Replacements in a minibinder against a phage DUF2190 protein

The target is a DUF2190 domain-containing protein from an uncultured Caudovirales phage, possibly just one domain of it.

Target sequence: MAFSENMSTRSYVTSAAVSQFRFIVMTNGLAAHVGTAGARADAVSITDASASGKSVAGAFIGRVTVTAGGTISKGGVVSSNASGQAIAATTGHIIMGTALEDAVSGQVISIDLRLDGTAA

Starting binder sequence: HLNLKNMSPKEFEKWLKRIAKKSLKTQEKAVRQVAKQAKGLSKKQAKKLYKAAQKATRPHSDNYDPKNPALHDQQLIFYAMPIQILQMRVQ

Structure prediction before any mutation:
């Protein structure tokens, strides 16, 4: 996560409040949490923002940290829940990455991010 | 200059705000120093500095300036790097 990885990190203007370490999606160029379980995300937020019209930094390639929204096993594939938190992917979910550690809900863990759009 | 092991949260917040106003080259060097020094931190010290980095970042992220988006983005991306480095040390 050195600064030499800034090509994997971008700044986004928000359409809503964004919590840290959540899956975010761009709609009309504006960032918000993923709002539908299993939907494809565009990035993971690194910073937070209090409202629409603010800015967040998001990572869209590589190893990132994300808030778990449920129990995850190391090595398992993850998707987003309806609040942008990582969960164990179920059938039909767009895979957003592979967990690098075990998690319980609320825990911030590392994942290897995948943006290829593959469904579980 | 930078000594994460012995630095208070207020000192770190001030340091980050100062570096955020510097050149990209200076910011890149600062991030490398944070990454190197974070490896030796206790989880408690890393958590304190992580919270200081968040506190330094929030005024910038919440005061988006559309007149100079390139500079705003450069500074926000800088602020984001210590947050992620320190969070990985905390977890």

Every structure and effect described here comes from computational prediction, and none has been measured.

If the binder undergoes Q91A, its complex with the target is predicted to form less readily. Q91, at the binder's C-terminus, hydrogen bonds to target E101 and S110. Alanine cannot make these bonds and only grazes target E101 and V108, while binder M88 loses contact with target T65. The tail appears to need a polar side chain with some reach. The starting design remains the template, the best design so far on which each variant is built.

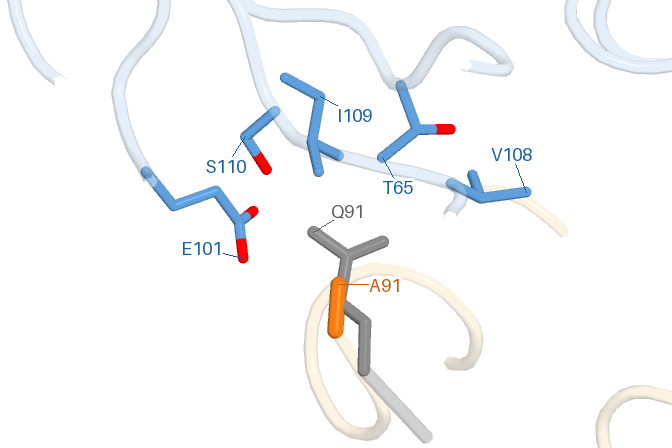
Q91A near target E101, V108 and S110, with the old side chain in gray, the new one in orange and target residues in blue. Here and below, any dashes link polar atoms that lie close in one sampled model; the text goes by what most predictions agree on, which may be fewer bonds.

After Q27N and E28Y, the binder shows a predicted affinity about level with the template's. Both positions lie in helix 2, against target F3. The shorter N27 has no stable contact, while Y28 rests on target F3 and N6. Either the changes offset each other or this patch matters little. Neither is kept.

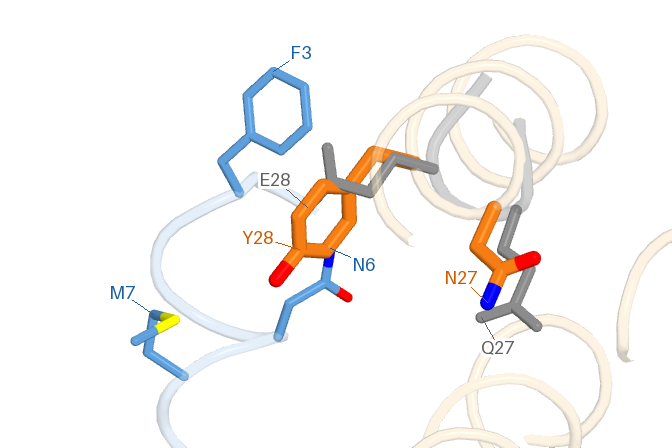
Q27N and E28Y with target F3, N6 and M7.

A80N with M81V probably impairs binding severely, according to the prediction. In helix 4, A80 sits against target I46, and M81 against target F3 and T9. The variant has no reliable bound structure, so its contacts cannot be compared. Asparagine brings a larger, polar group to a hydrophobic contact, valine has less reach than methionine, and both suit a helix less well. Either could be responsible, and the template stays.

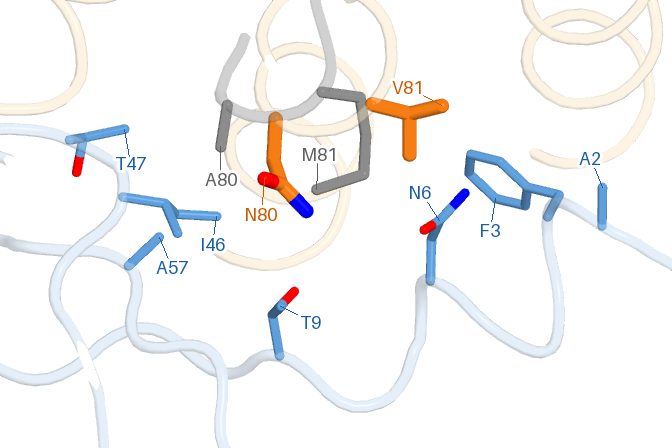
A80N and M81V with target F3, T9 and I46.

The pair L24W and F78V seems to hurt predicted binding badly. L24 in helix 2 and F78 in helix 4 both lie against target F3. V78 keeps that contact, but the bulky W24 hardly makes it. Farther away, binder D62 loses its hydrogen bond to the backbone of target S50, and Q91 its bond to target S110. These distant losses suggest that resizing the two hydrophobic residues shifts the binder's helices. The pair is dropped.

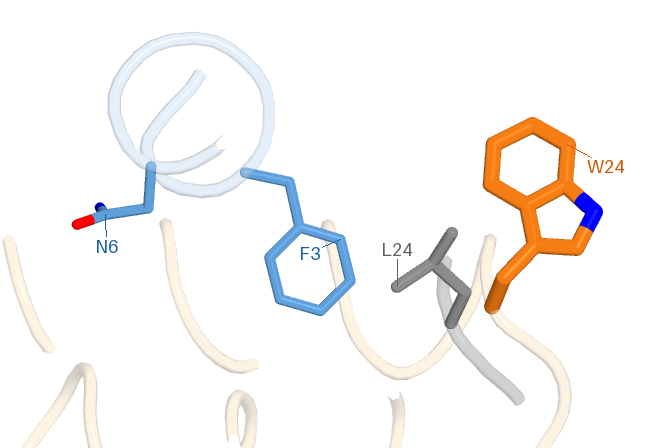
L24W with target F3 and N6.

With E28Q and M81H, the complex is predicted to form more readily. Q28 stays against target F3 and adds a hydrogen bond to the backbone of target A2. H81 keeps the F3 contact that methionine had, adds target S4 and M7, and hydrogen bonds to target S4 and T9. Nearby, binder Q84 gains contact with target M7 and V64 and a bond to the backbone of T65. A ring that can both pack and hydrogen bond plausibly suits this mixture of hydroxyl and hydrophobic groups, although the two replacements cannot be credited separately. Both enter the template.

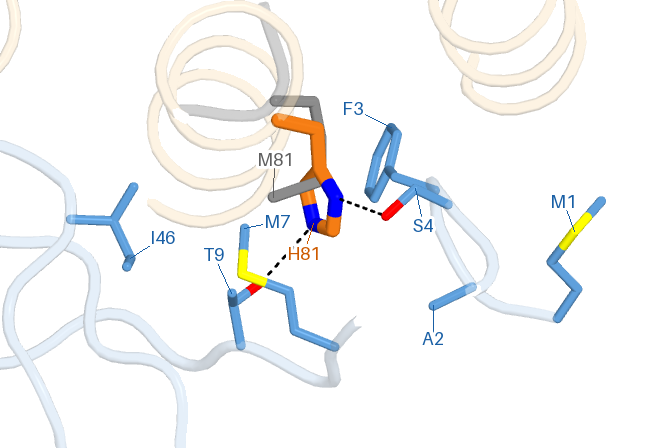
M81H with target F3, S4, M7 and T9.

L76E brings a predicted gain in affinity over the template. L76, in helix 4, lies against target T47, S55, V56 and A57. Glutamate still covers S55 through A57, reaches target S11, and forms hydrogen bonds to T47, S55 and the backbone of A57. Binder I83 picks up contact with target I46, while binder S61 and Q84 lose bonds to the backbone of target D48 and R63, respectively. The likely benefit is that a carboxylate can accept bonds from hydroxyls and a backbone amide that leucine merely covers. L76E joins the template.

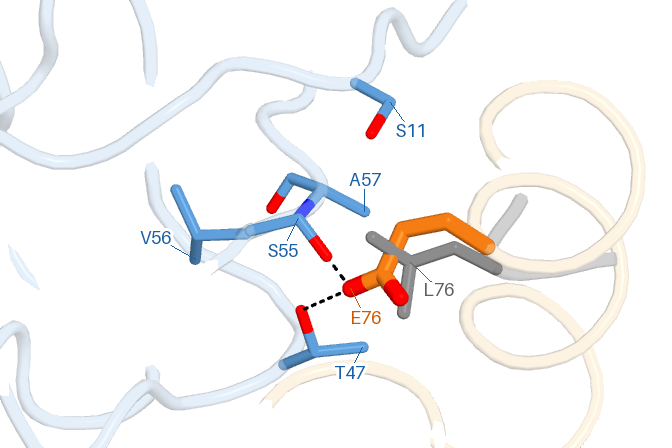
L76E with target S11, T47, S55, V56 and A57.

E76Q together with I77Q probably weakens binding, as modelled. Q76 hydrogen bonds to target S11 and S55 but lacks glutamate's bonds to T47 and the A57 backbone. At position 77, isoleucine lies along target T9 and R10, whereas glutamine contacts F3 and T9. Binder I83 also comes away from target I46. This variant alone cannot show which replacement is costly, and neither is kept.

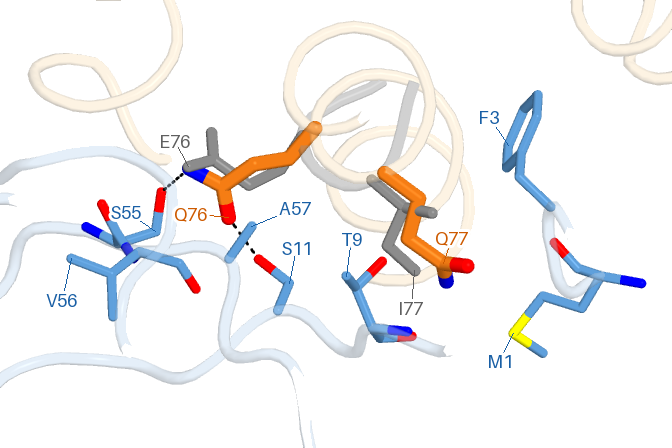
E76Q and I77Q with target F3, T9, S11, S55 and A57.

D73S combined with A80F appears very damaging to predicted binding. In the template, D73 in helix 4 touches and hydrogen bonds to target S11, and A80 meets target I46. The model finds no dependable placement for the variant. Serine may be too short to hold S11, and a phenyl ring may not fit where a methyl group sits. The template is unchanged.

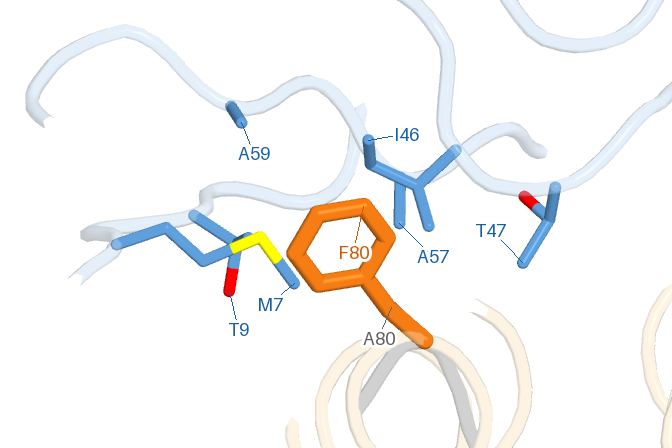
A80F laid onto the earlier design's pose, with target M7, T9, I46 and A57.

If the binder takes H60L and E76Q, the complex is expected to form less readily. Position 60, in helix 3, only brushes target S55 with either side chain. Q76 bonds to S55 but again misses target T47 and the A57 backbone. Binder T57 loses contact with target T47, and the bonds around binder S61 rearrange. The contacts point more toward position 76 than 60, and both replacements are set aside.

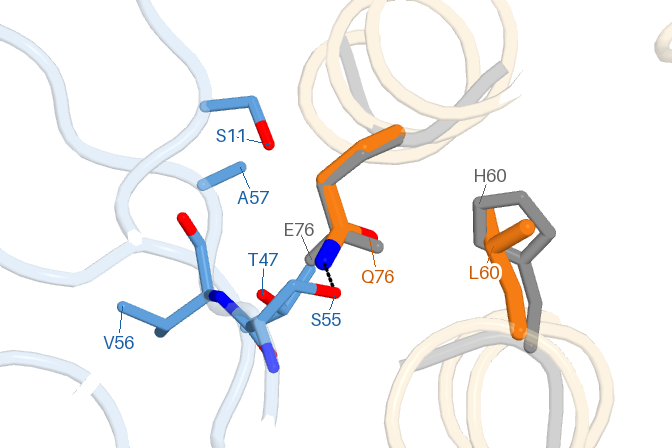
H60L and E76Q with target S11, T47, S55 and A57.

After E76Q alone, the binder shows a predicted loss in affinity. Glutamine still lies against target S11, V56 and A57, and here it bonds to T47 and the S55 backbone. The bond to the A57 backbone is missing, as is the contact between binder I83 and target I46. Because the two side chains are nearly the same size, the preference probably reflects glutamate's charge and its paired acceptor oxygens. This replacement could account for the losses in both earlier variants containing it. E76 stays.

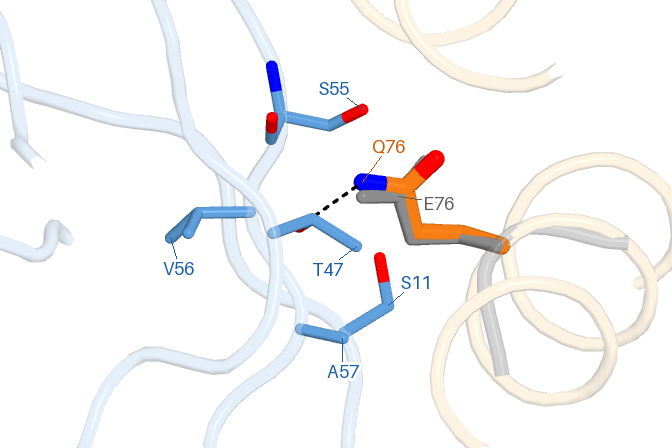
E76Q with target S11, T47, S55, V56 and A57.

Q54E with A80Y is predicted to impair binding greatly. Q54, in helix 3, normally hydrogen bonds to target Q20, and A80 rests on target I46. No trustworthy complex emerges. Every variant that enlarges A80 has now had this result, which suggests that there is little room beside I46, though each also carries a second replacement. The pair is not adopted.

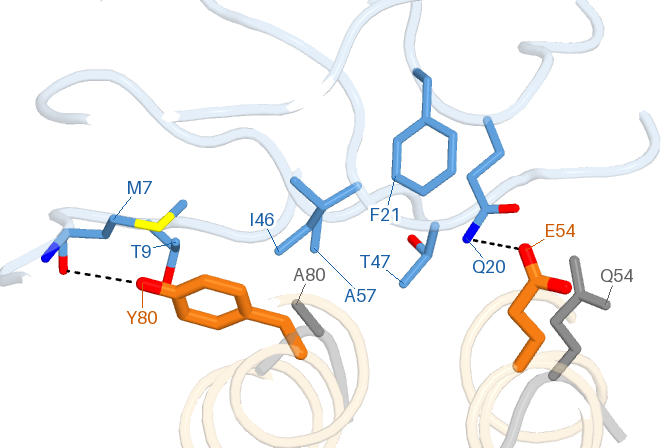
Q54E and A80Y with target Q20, F21, I46 and T47.

E76R and I85L together seem to hurt binding badly in the model. Arginine bonds to target S11 and S55 but gives up glutamate's contacts with T47, V56 and A57. Binder T57 loses target T47, and binder S61 and H72 lose bonds to target S55. I85, in helix 4, has no stable target contact, and leucine there only skims target N6. A long, positive hydrogen bond donor is probably a poor match for a site that favors an acceptor, although I85L may contribute. Neither is retained.

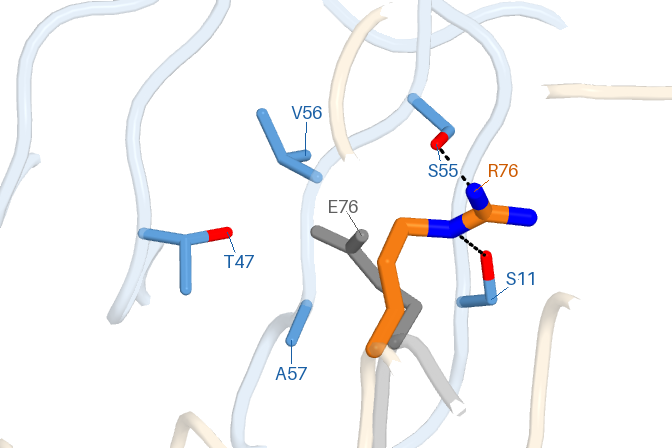
E76R with target S11, T47, S55, V56 and A57.

With Q54E and S61G, the complex is predicted to form far less readily. E54 still hydrogen bonds to target Q20. In helix 3, S61 uses its backbone to bond with target S55; glycine keeps the bond between the two backbones but loses the other one to S55. Binder E76 also trades its bonds to target T47 and A57 for one to S11. The disturbance thus appears to spread from position 61 to its surroundings. The template stands.

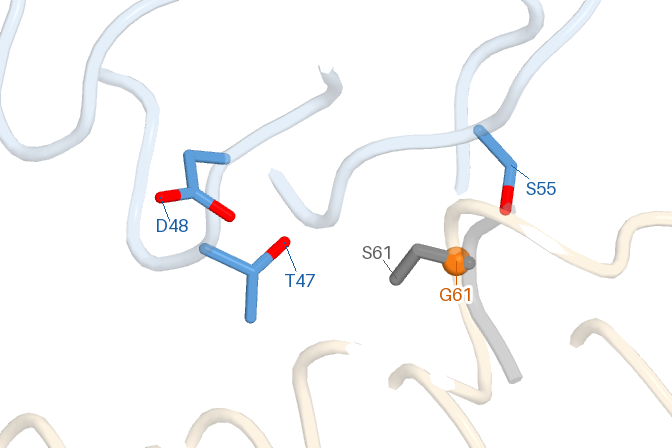
S61G with target T47, D48 and S55.

M88R causes a large predicted loss in affinity. Near the end of helix 4, M88 lies across target R63, V64 and T65. Arginine loses that packing and brings its positive charge close to R63, so repulsion is a likely cause. Binder Q84 also loses its contact with target V64 and its bond to the T65 backbone, and Q91 loses its bond to target S110. M88 is retained.

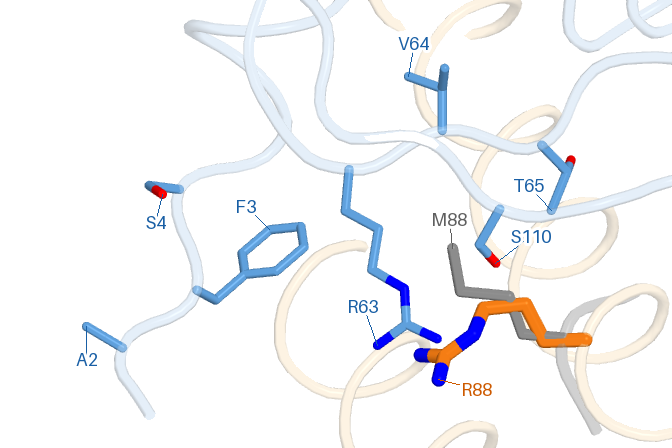
M88R with target R63, V64, T65 and S110.

I83H probably impairs binding severely, going by the prediction. I83, in helix 4, makes a hydrophobic contact with target I46. Histidine instead touches target T47 and hydrogen bonds to Q20, and binder Q84 gains a bond to the backbone of target R63. The added polar contacts apparently do not make up for losing the aliphatic fit against I46. I83 stays.

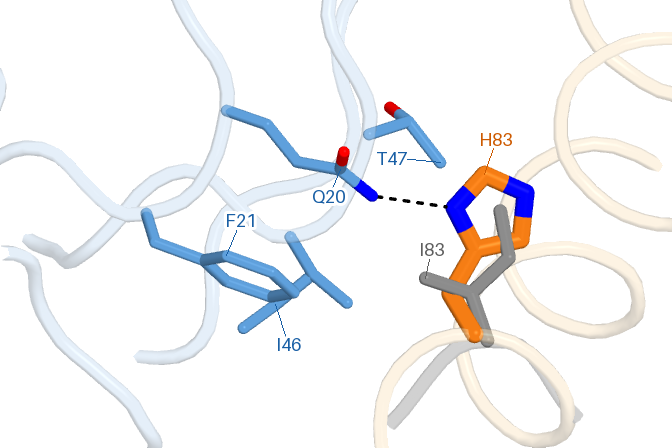
I83H with target Q20, F21, I46 and T47.

S61G on its own seems to hurt predicted binding. As before, only the backbone-to-backbone bond with target S55 survives, and binder E76 exchanges its bonds to target T47 and A57 for one to S11. Glycine's flexibility may loosen the part of helix 3 that meets this target strand. The loss is smaller than with Q54E included, suggesting that Q54E has its own cost, which its preserved bond to target Q20 does not explain. S61 is kept.

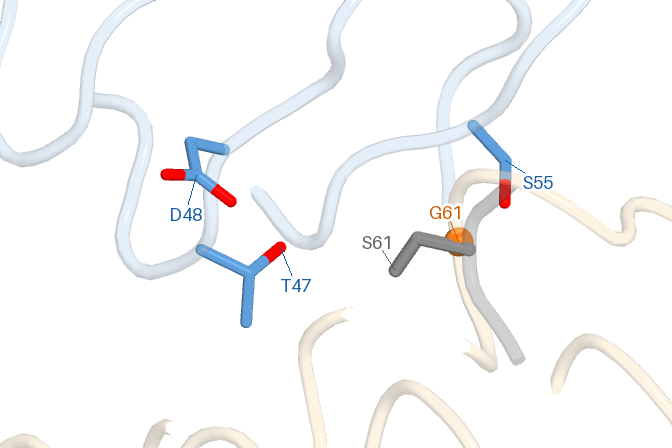
S61G with target T47, D48 and S55.

If the binder undergoes I77Q alone, the complex is expected to form about as readily. Glutamine keeps contact with target T9 but not R10. Binder D73 gains a bond to the backbone of target S11. Binder E76 shifts its bonds from target T47 and A57 to S11, and I83 leaves target I46. Since these changes carry no clear cost here, none of those individual contacts can fully explain the other variants. The result also points to E76Q as the costly half of their earlier pairing. The template keeps I77.

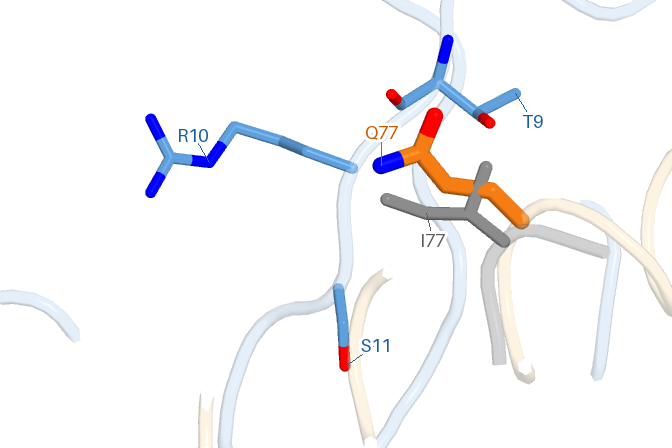
I77Q with target T9, R10 and S11.

After L86A, the binder shows a large predicted loss in affinity. L86, in helix 4, has no stable contact with the target, yet shortening it leaves no reliable bound structure. Interface contacts do not explain this; the leucine may support the binder's own helix packing. L86A is not kept.

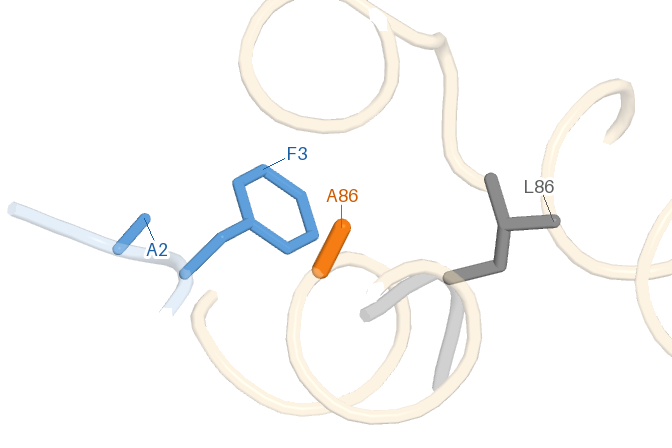
L86A laid onto the earlier design's pose, with target A2 and F3.

The best design overall carries E28Q, L76E and M81H. It is predicted to bind far better than the starting design, and its interface is modelled with confidence.

Final binder sequence: HLNLKNMSPKEFEKWLKRIAKKSLKTQQKAVRQVAKQAKGLSKKQAKKLYKAAQKATRPHSDNYDPKNPALHDQQEIFYAHPIQILQMRVQ

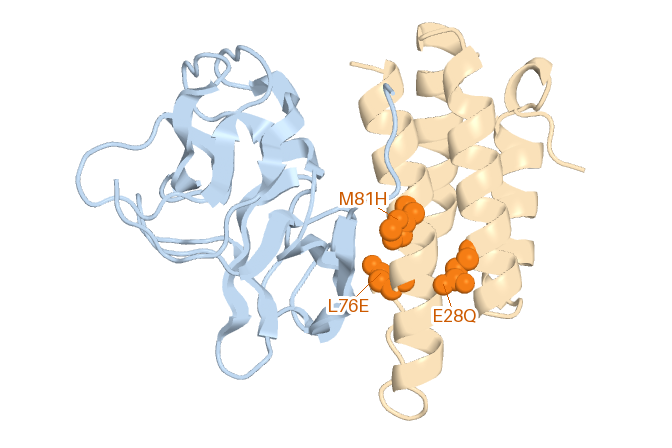
The whole final complex, with the target in pale blue, the binder in pale orange and side chains that differ from the start as orange spheres.

The predictions favor a binder that engages this target through helices 3 and 4. The best-supported preference is glutamate at binder position 76, among target T47, S55 and A57, where leucine and glutamine do less well. Serine is favored over glycine at 61, beside target S55. The final model also places binder Y50 and Q54 at target Q20, R58 in a salt bridge with target D48, D62 at target S50, H72 at target S55 and D73 at target S11, though none of these is tested alone.

Around target I46, the predictions favor an aliphatic residue at binder position 83 and probably a very small one at 80. Toward the binder's C-terminus, they favor an uncharged, hydrophobic residue at 88 against target R63 through T65, flanked by Q84 and Q87, and glutamine at 91 to reach target E101 and S110. Q28 and H81 are favored as a pair, but their contacts with the target's N-terminus look less secure: only H81 against target M7 persists in the final model. Position 77 tolerates glutamine.

The changes to avoid, on these predictions, are positive charge at binder position 88 and probably at 76, bulk at 80, histidine at 83, glycine at 61, and shortening Q91 or L86. Q54E and the combination of L24W with F78V also look unfavorable.